The target is protein FAM33A, from Amniota.

Target sequence: MEAEVDKLELMKNPVTLLKELSVIKSRYQTLYARFKPVAVEQKETKSRICATVNKTMNMIQKLQKQTDLELSPLTKEEKTAAEQFKFHMPDL

Starting binder, a minibinder of 91 residues: PPEVMSPDEAIRLARLRRRMRKQFDELEREAERRMRESGGISPEMRELLIKIVRELAKLMRMVEGEESEDAFMIVLMLLRKLMELVKSMGS

Predicted structure:
Amino acid sequence: MEAEVDKLELMKNPVTLLKELSVIKSRYQTLYARFKPVAVEQKETKSRICATVNKTMNMIQKLQKQTDLELSPLTKEEKTAAEQFKFHMPDL
Amino acid sequence: PPEVMSPDEAIRLARLRRRMRKQFDELEREAERRMRESGGISPEMRELLIKIVRELAKLMRMVEGEESEDAFMIVLMLLRKLMELVKSMGS
């Protein structure tokens, strides 16, 4: 995990990236140590992700209704990801 | 059996993570621009937009621990839909 972040971030403004990386790494290490996967915790984490996605989608729908805007439909790639994640996506 | 990520899968995850962070940064910039514009968005829409961005940031932190291409794609989809709304809201 840290190795991939290090490889990608050296391509940008080094001083700013190092500062943001330090904060992200510290936060990530704390979360990683606490939520390191055991099989039971992975299932709980996926459930929390789905709940957060649903909450976010509901708020986006609320904003869309206030703007009276039509959003473009889901792409095939997006529909495939929802199916593979076993997540029901309402059409917007 | 050990869960081994293929080199191709690791590269795809790295690209999706980079794309996710790039799209979120673009969304923050565009949202701030719309909120600053003369005649901007209503206080109600502003509050809702801030809440959505906050939930997206929370979701991004959660999916990075999942290491799932599908989870990253779901976040990218949400970012895309919100960006459509944000770009349409101002002048």

All structures and outcomes described here come from computed predictions, and no affinity was measured.

## Step 1: E64→L and G65→L

The first step paired E64→L, in the binder's second helix, with G65→L in the following loop. Neither original residue had steady contact with the target. In terms of predicted binding, the pair was neither a gain nor a loss, and the starting design remained the current lead.

L64 packed against target Y28 and Y32, L65 grazed target F35, and binder M62 picked up target T52. Leucine suits aromatic neighbors, but covering this extra patch apparently added little.

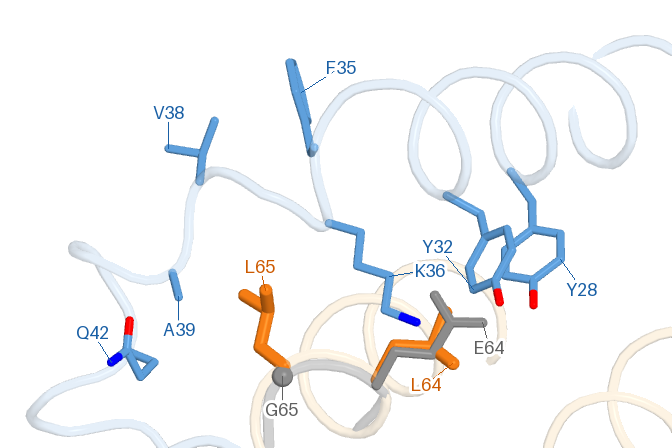
E64→L and G65→L are shown near target Y28, Y32 and F35, with the old binder laid onto the new pose, old side chains in gray, new ones in orange and target residues in blue. Each close-up shows one of several predicted models, with close polar atoms joined by dashes; the text goes by what most predictions agree on, which may be fewer bonds.

## Step 2: L49→I and E67→F

Binder L49, in the second helix, only brushed target L63, and loop residue E67 had no consistent partner. After L49→I and E67→F, predicted binding moved in neither direction, and both mutations were set aside.

I49 rested against target L63, while F67 found nothing to hold. Elsewhere, binder M62 and E84 gained packing on target T52 and S72, respectively, but binder D70 lost target A81 and binder K81 lost its backbone hydrogen bond to target S72. These small shifts may have offset one another.

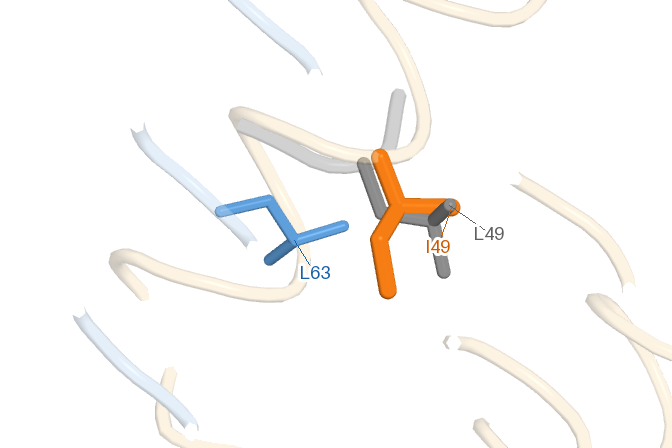
L49→I is shown beside target L63.

## Step 3: A10→G and D70→S

A10→G changed a residue in the binder's first helix that made no lasting target contact. D70→S changed one in the third helix that lay against target A81, Q84 and F85. With both mutations, the modelled complex seemed just as tightly bound, and the current lead stood.

G10 stayed out of the interface, and S70 kept the aspartate's neighbors. This suggested that the packing at position 70 did not need a negative charge.

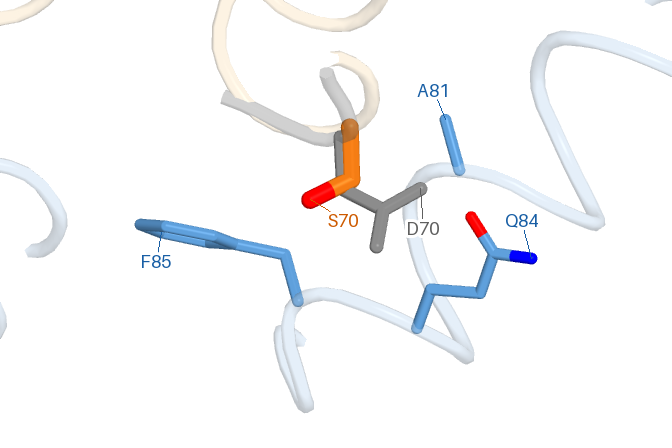
D70→S is shown with target A81, Q84 and F85.

## Step 4: K58→E

K58→E reversed a charge in the binder's second helix, where the lysine made only glancing contact with target T52. For predicted binding, this was neither an advance nor a setback, and it was not kept.

E58 had no steady partner, though binder M62 again gained target T52. Position 58 probably lay too far toward the edge for its charge to matter.

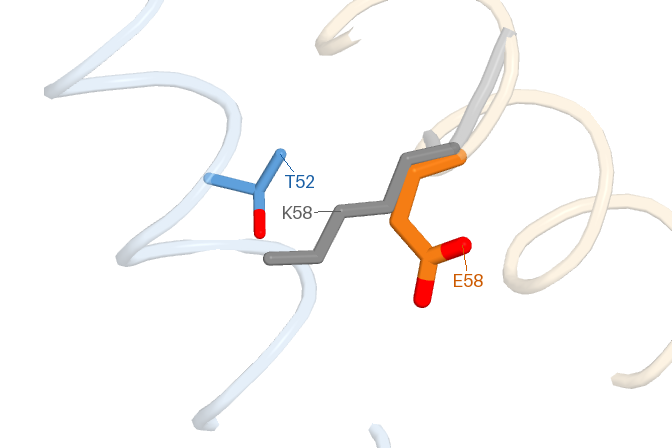
K58→E is shown near target T52.

## Step 5: K81→M

Binder K81, in the third helix, lay against target L71, L74 and L92 and donated a hydrogen bond to the backbone of target S72. With K81→M, predicted binding moved upward, and this variant became the current lead.

M81 kept target L71 and L92 and reached target M57 and I60. It gave up target L74 and the hydrogen bond, and binder R80 also lost its bond to the backbone of target P73. Methionine is long and flexible like lysine but uncharged, so it probably fitted this hydrophobic surface without the cost of partly burying a charge. That benefit apparently outweighed the lost polar contacts.

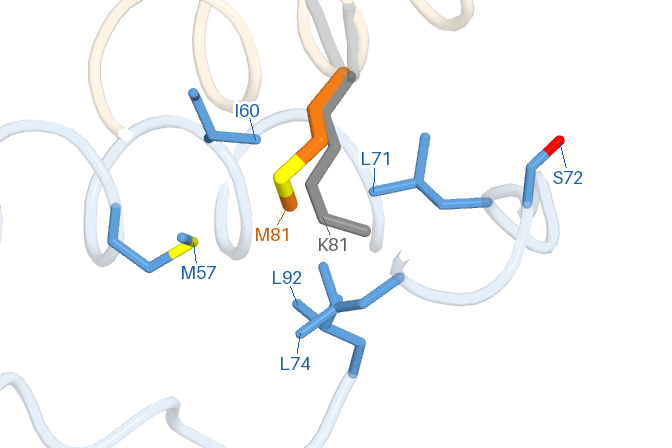
K81→M is shown among target M57, I60, L71, S72, L74 and L92.

## Step 6: G65→K

G65→K placed a long, charged side chain in the loop after the binder's second helix, where glycine had no regular target contact. The modelled complex seemed as tightly bound as the current lead, which retained G65.

K65 found no partner either, and binder M81 slipped off target I60 at no evident cost. Since leucine had also been tolerated at position 65, this loop site appeared permissive.

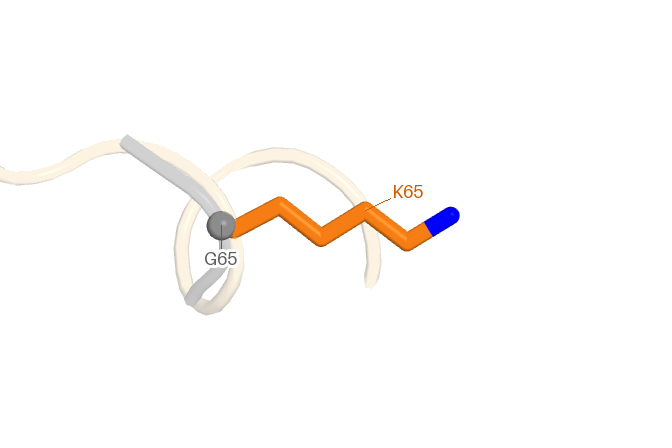
G65→K is shown, with no target residue close enough to be drawn.

## Step 7: M45→A

Binder M45, in the second helix, rested on target L63 and Q66, and M45→A removed most of its side chain. In terms of predicted binding, the mutation was level with the current lead and was not adopted.

A45 only skimmed target L63, Q66 and T67, and binder D70 lost target A81. An alanine substitution tests what a side chain contributes, and this one suggested that the methionine's packing had been dispensable.

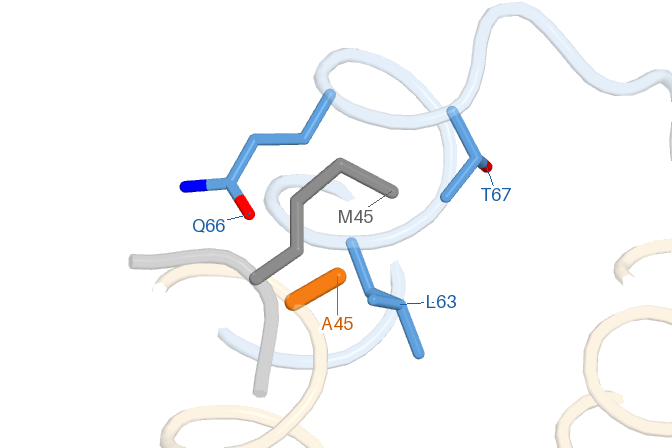
M45→A is shown beside target L63, Q66 and T67.

## Step 8: E66→K

E66→K swapped the charge of a binder loop residue that leaned on target I49. Predicted binding went neither up nor down, so the current lead kept its glutamate.

K66 leaned on the same isoleucine. Both side chains have a nonpolar stem below a charged tip, and the stem was probably what made this contact.

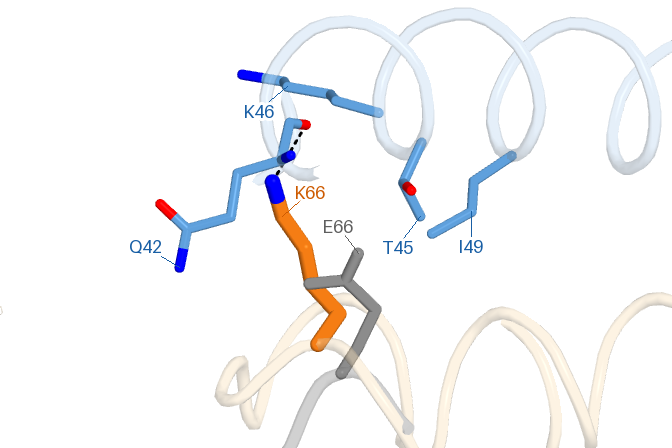
E66→K is shown with target Q42, T45, K46 and I49.

## Step 9: A71→P

Binder A71, early in the third helix, packed against target F85. With A71→P, the computed complex seemed no tighter and no looser, and the mutation was left behind.

P71 preserved the contact with target F85. Proline usually disrupts a helix but is often tolerated near its start, which may explain why it could stand in for alanine here.

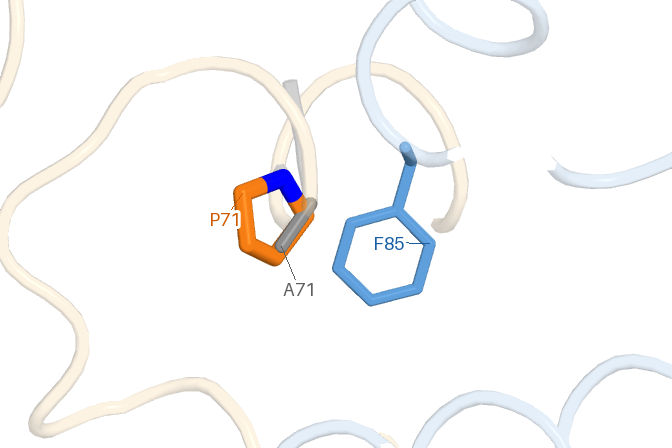
A71→P is shown against target F85.

## Step 10: E55→L and M81→E

Binder E55, in the second helix, packed against target K55 and M59 and formed a salt bridge with that lysine. Binder M81 sat against target M57, I60, L71 and L92. In terms of predicted binding, E55→L with M81→E was a large step backward from the current lead, and both were discarded.

The prediction no longer placed the binder reliably, so no new contacts could be read. Leucine could not form the salt bridge, and glutamate would have brought a charge onto a hydrophobic surface. Either could have been costly, and the step did not separate their effects.

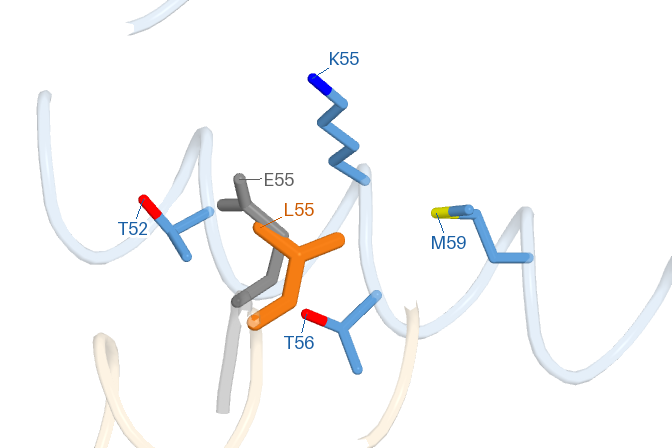
E55→L is shown with target T52, K55, T56 and M59.

## Step 11: L85→I

Binder L85, in the third helix, nestled among target L63, Q64, L69 and L71. Predicted binding held steady after L85→I, and the current lead was unchanged.

I85 touched the same residues, while binder L82 gained target I60 and binder M81 lost target L92. The site seemed to accept either branching pattern in a hydrophobic side chain of this size.

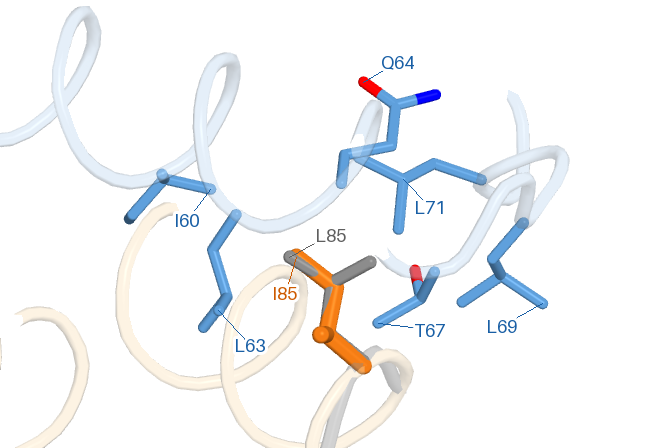
L85→I is shown among target I60, L63, Q64, T67, L69 and L71.

## Step 12: M45→Q and M73→T

This step replaced two binder methionines with polar residues through M45→Q and M73→T. M45 had lain against target L63 and Q66, and M73, in the third helix, against target E77 and A81. With the pair, the modelled complex seemed more tightly bound, and both mutations entered the current lead.

Q45 packed on target L63 and T67, while T73 kept only target A81. Binder L78 gained target V53, and binder M81 lost target L92. Polar side chains may have suited these partly polar surroundings, or let the helices settle differently. The contacts did not clearly explain the gain, and neither mutation could be credited alone.

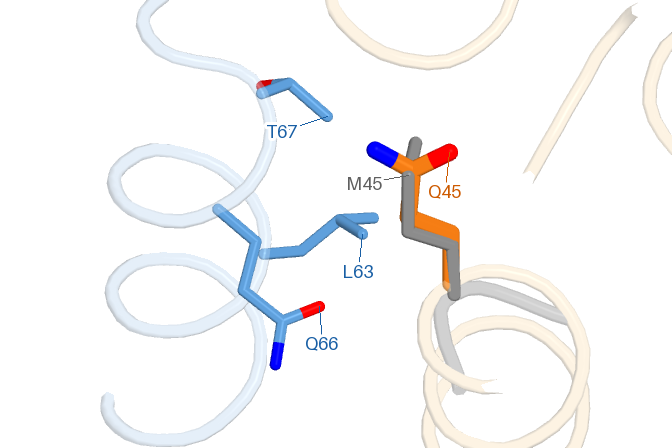
M45→Q is shown with target L63, Q66 and T67, with the old binder laid onto the new pose.

## Step 13: K58→E and D70→A

K58→E returned, this time with D70→A. Binder K58 had grazed target T52, and binder D70 had rested on target A81, Q84 and F85. For predicted binding, the combination was neither better nor worse than the current lead, and it was dropped.

E58 again lacked a steady partner, A70 retained only target A81, and binder Q45 lost target T67. The aspartate's wider contacts apparently contributed little.

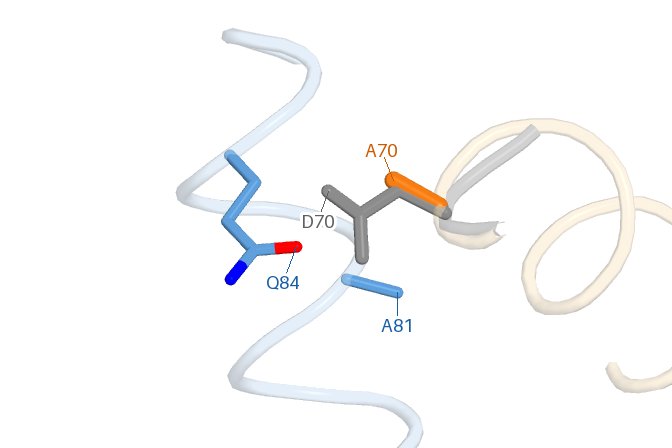
D70→A is shown near target A81 and Q84, with the old binder laid onto the new pose.

## Step 14: E44→S and D70→A

E44→S shortened a residue in the binder's second helix that lightly touched target Q66. Alongside it, D70→A again removed the aspartate lying against target A81, Q84 and F85. Predicted binding showed no clear movement, and neither mutation was carried forward.

S44 formed a hydrogen bond with target Q66, and A70 touched only target A81. A hydrogen bond at the rim of an interface competes with water, which may be why this one brought no visible benefit.

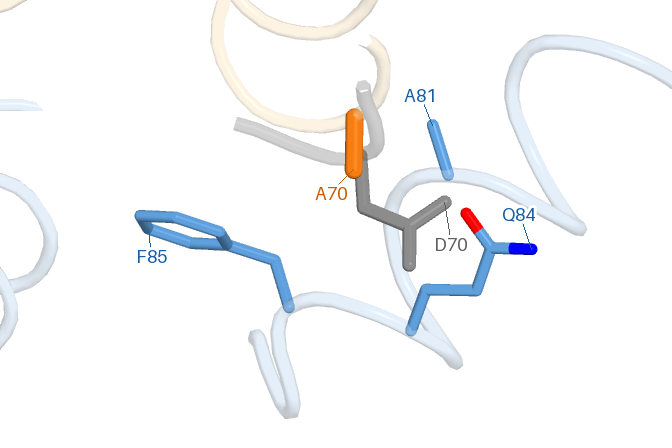
D70→A is shown with target A81, Q84 and F85.

## Step 15: R19→E and D70→A

R19→E reversed a charge in the binder's first helix, at a residue with no stable target contact. It came with D70→A, at the position facing target A81, Q84 and F85. The modelled complex seemed just as tightly bound, so the current lead stayed in place.

E19 remained out of contact, A70 touched target A81 and F85, and binder M81 regained target L92. Alanine had now been tolerated at position 70 with several different companions, supporting the view that aspartate was optional.

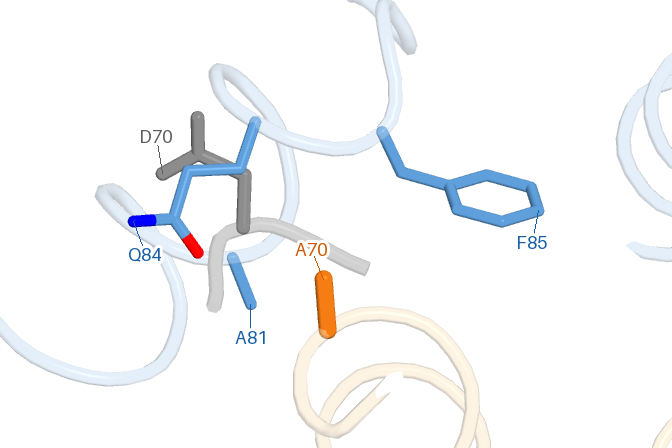
D70→A is shown beside target A81, Q84 and F85.

## Step 16: R61→L

Binder R61, in the second helix, had no persistent contact with the target. In terms of predicted binding, R61→L was on a par with the current lead and was not retained.

L61 packed against target Y28 and L31. Like L64 earlier, it reached the region around target Y28, and again the added hydrophobic contact seemed to count for little.

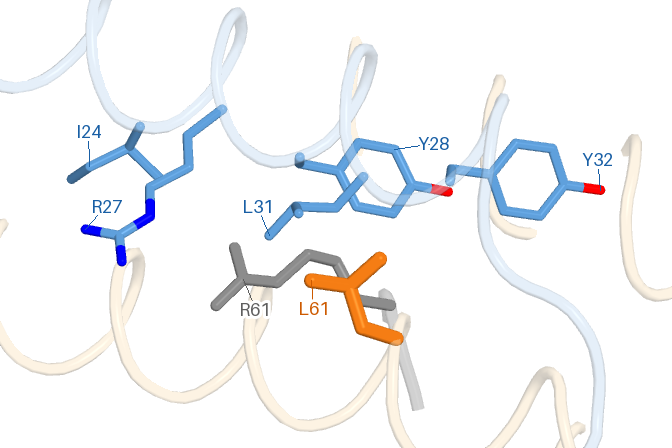
R61→L is shown near target I24, R27, Y28, L31 and Y32.

## The resulting design

The best design overall came from step 12 and carried M45→Q, M73→T and K81→M. It was predicted to bind better than the starting design, with a confidently modelled interface.

Final sequence: PPEVMSPDEAIRLARLRRRMRKQFDELEREAERRMRESGGISPEQRELLIKIVRELAKLMRMVEGEESEDAFTIVLMLLRMLMELVKSMGS

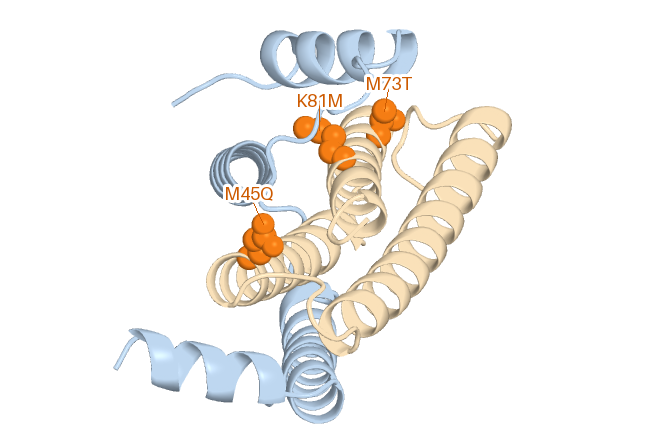
The whole final complex is shown with the target in pale blue, the binder in pale orange and the side chains that differ from the start as orange spheres.

## What this target wants from a binder

The predictions favored a hydrophobic face built from the binder's second and third helices. Binder L48, I52, L56, L59, M62 and V63 covered the target helix from R48 to L63. Binder I74, M77, L78, M81 and L85 extended that face across target V53, M57 and I60, the loop residues L69, L71 and L74, and F85. Most were never mutated, so their importance was inferred from their contacts.

The clearest preference was at binder position 81, where uncharged methionine was favored over lysine. Position 85 accepted leucine or isoleucine, position 71 alanine or proline, and position 70 aspartate, serine or alanine. Glutamine at 45 and threonine at 73 were favored as a pair. Polar contacts bordered the hydrophobic face: binder E55 and R80 formed salt bridges with target K55 and E78, respectively, and binder E84 hydrogen-bonded to target S72.

The predictions argued most strongly against removing the E55 salt bridge while placing an acid at binder position 81. They gave little reason to add leucines near target Y28, or to change charges at peripheral binder positions such as 19, 58, 65 and 66.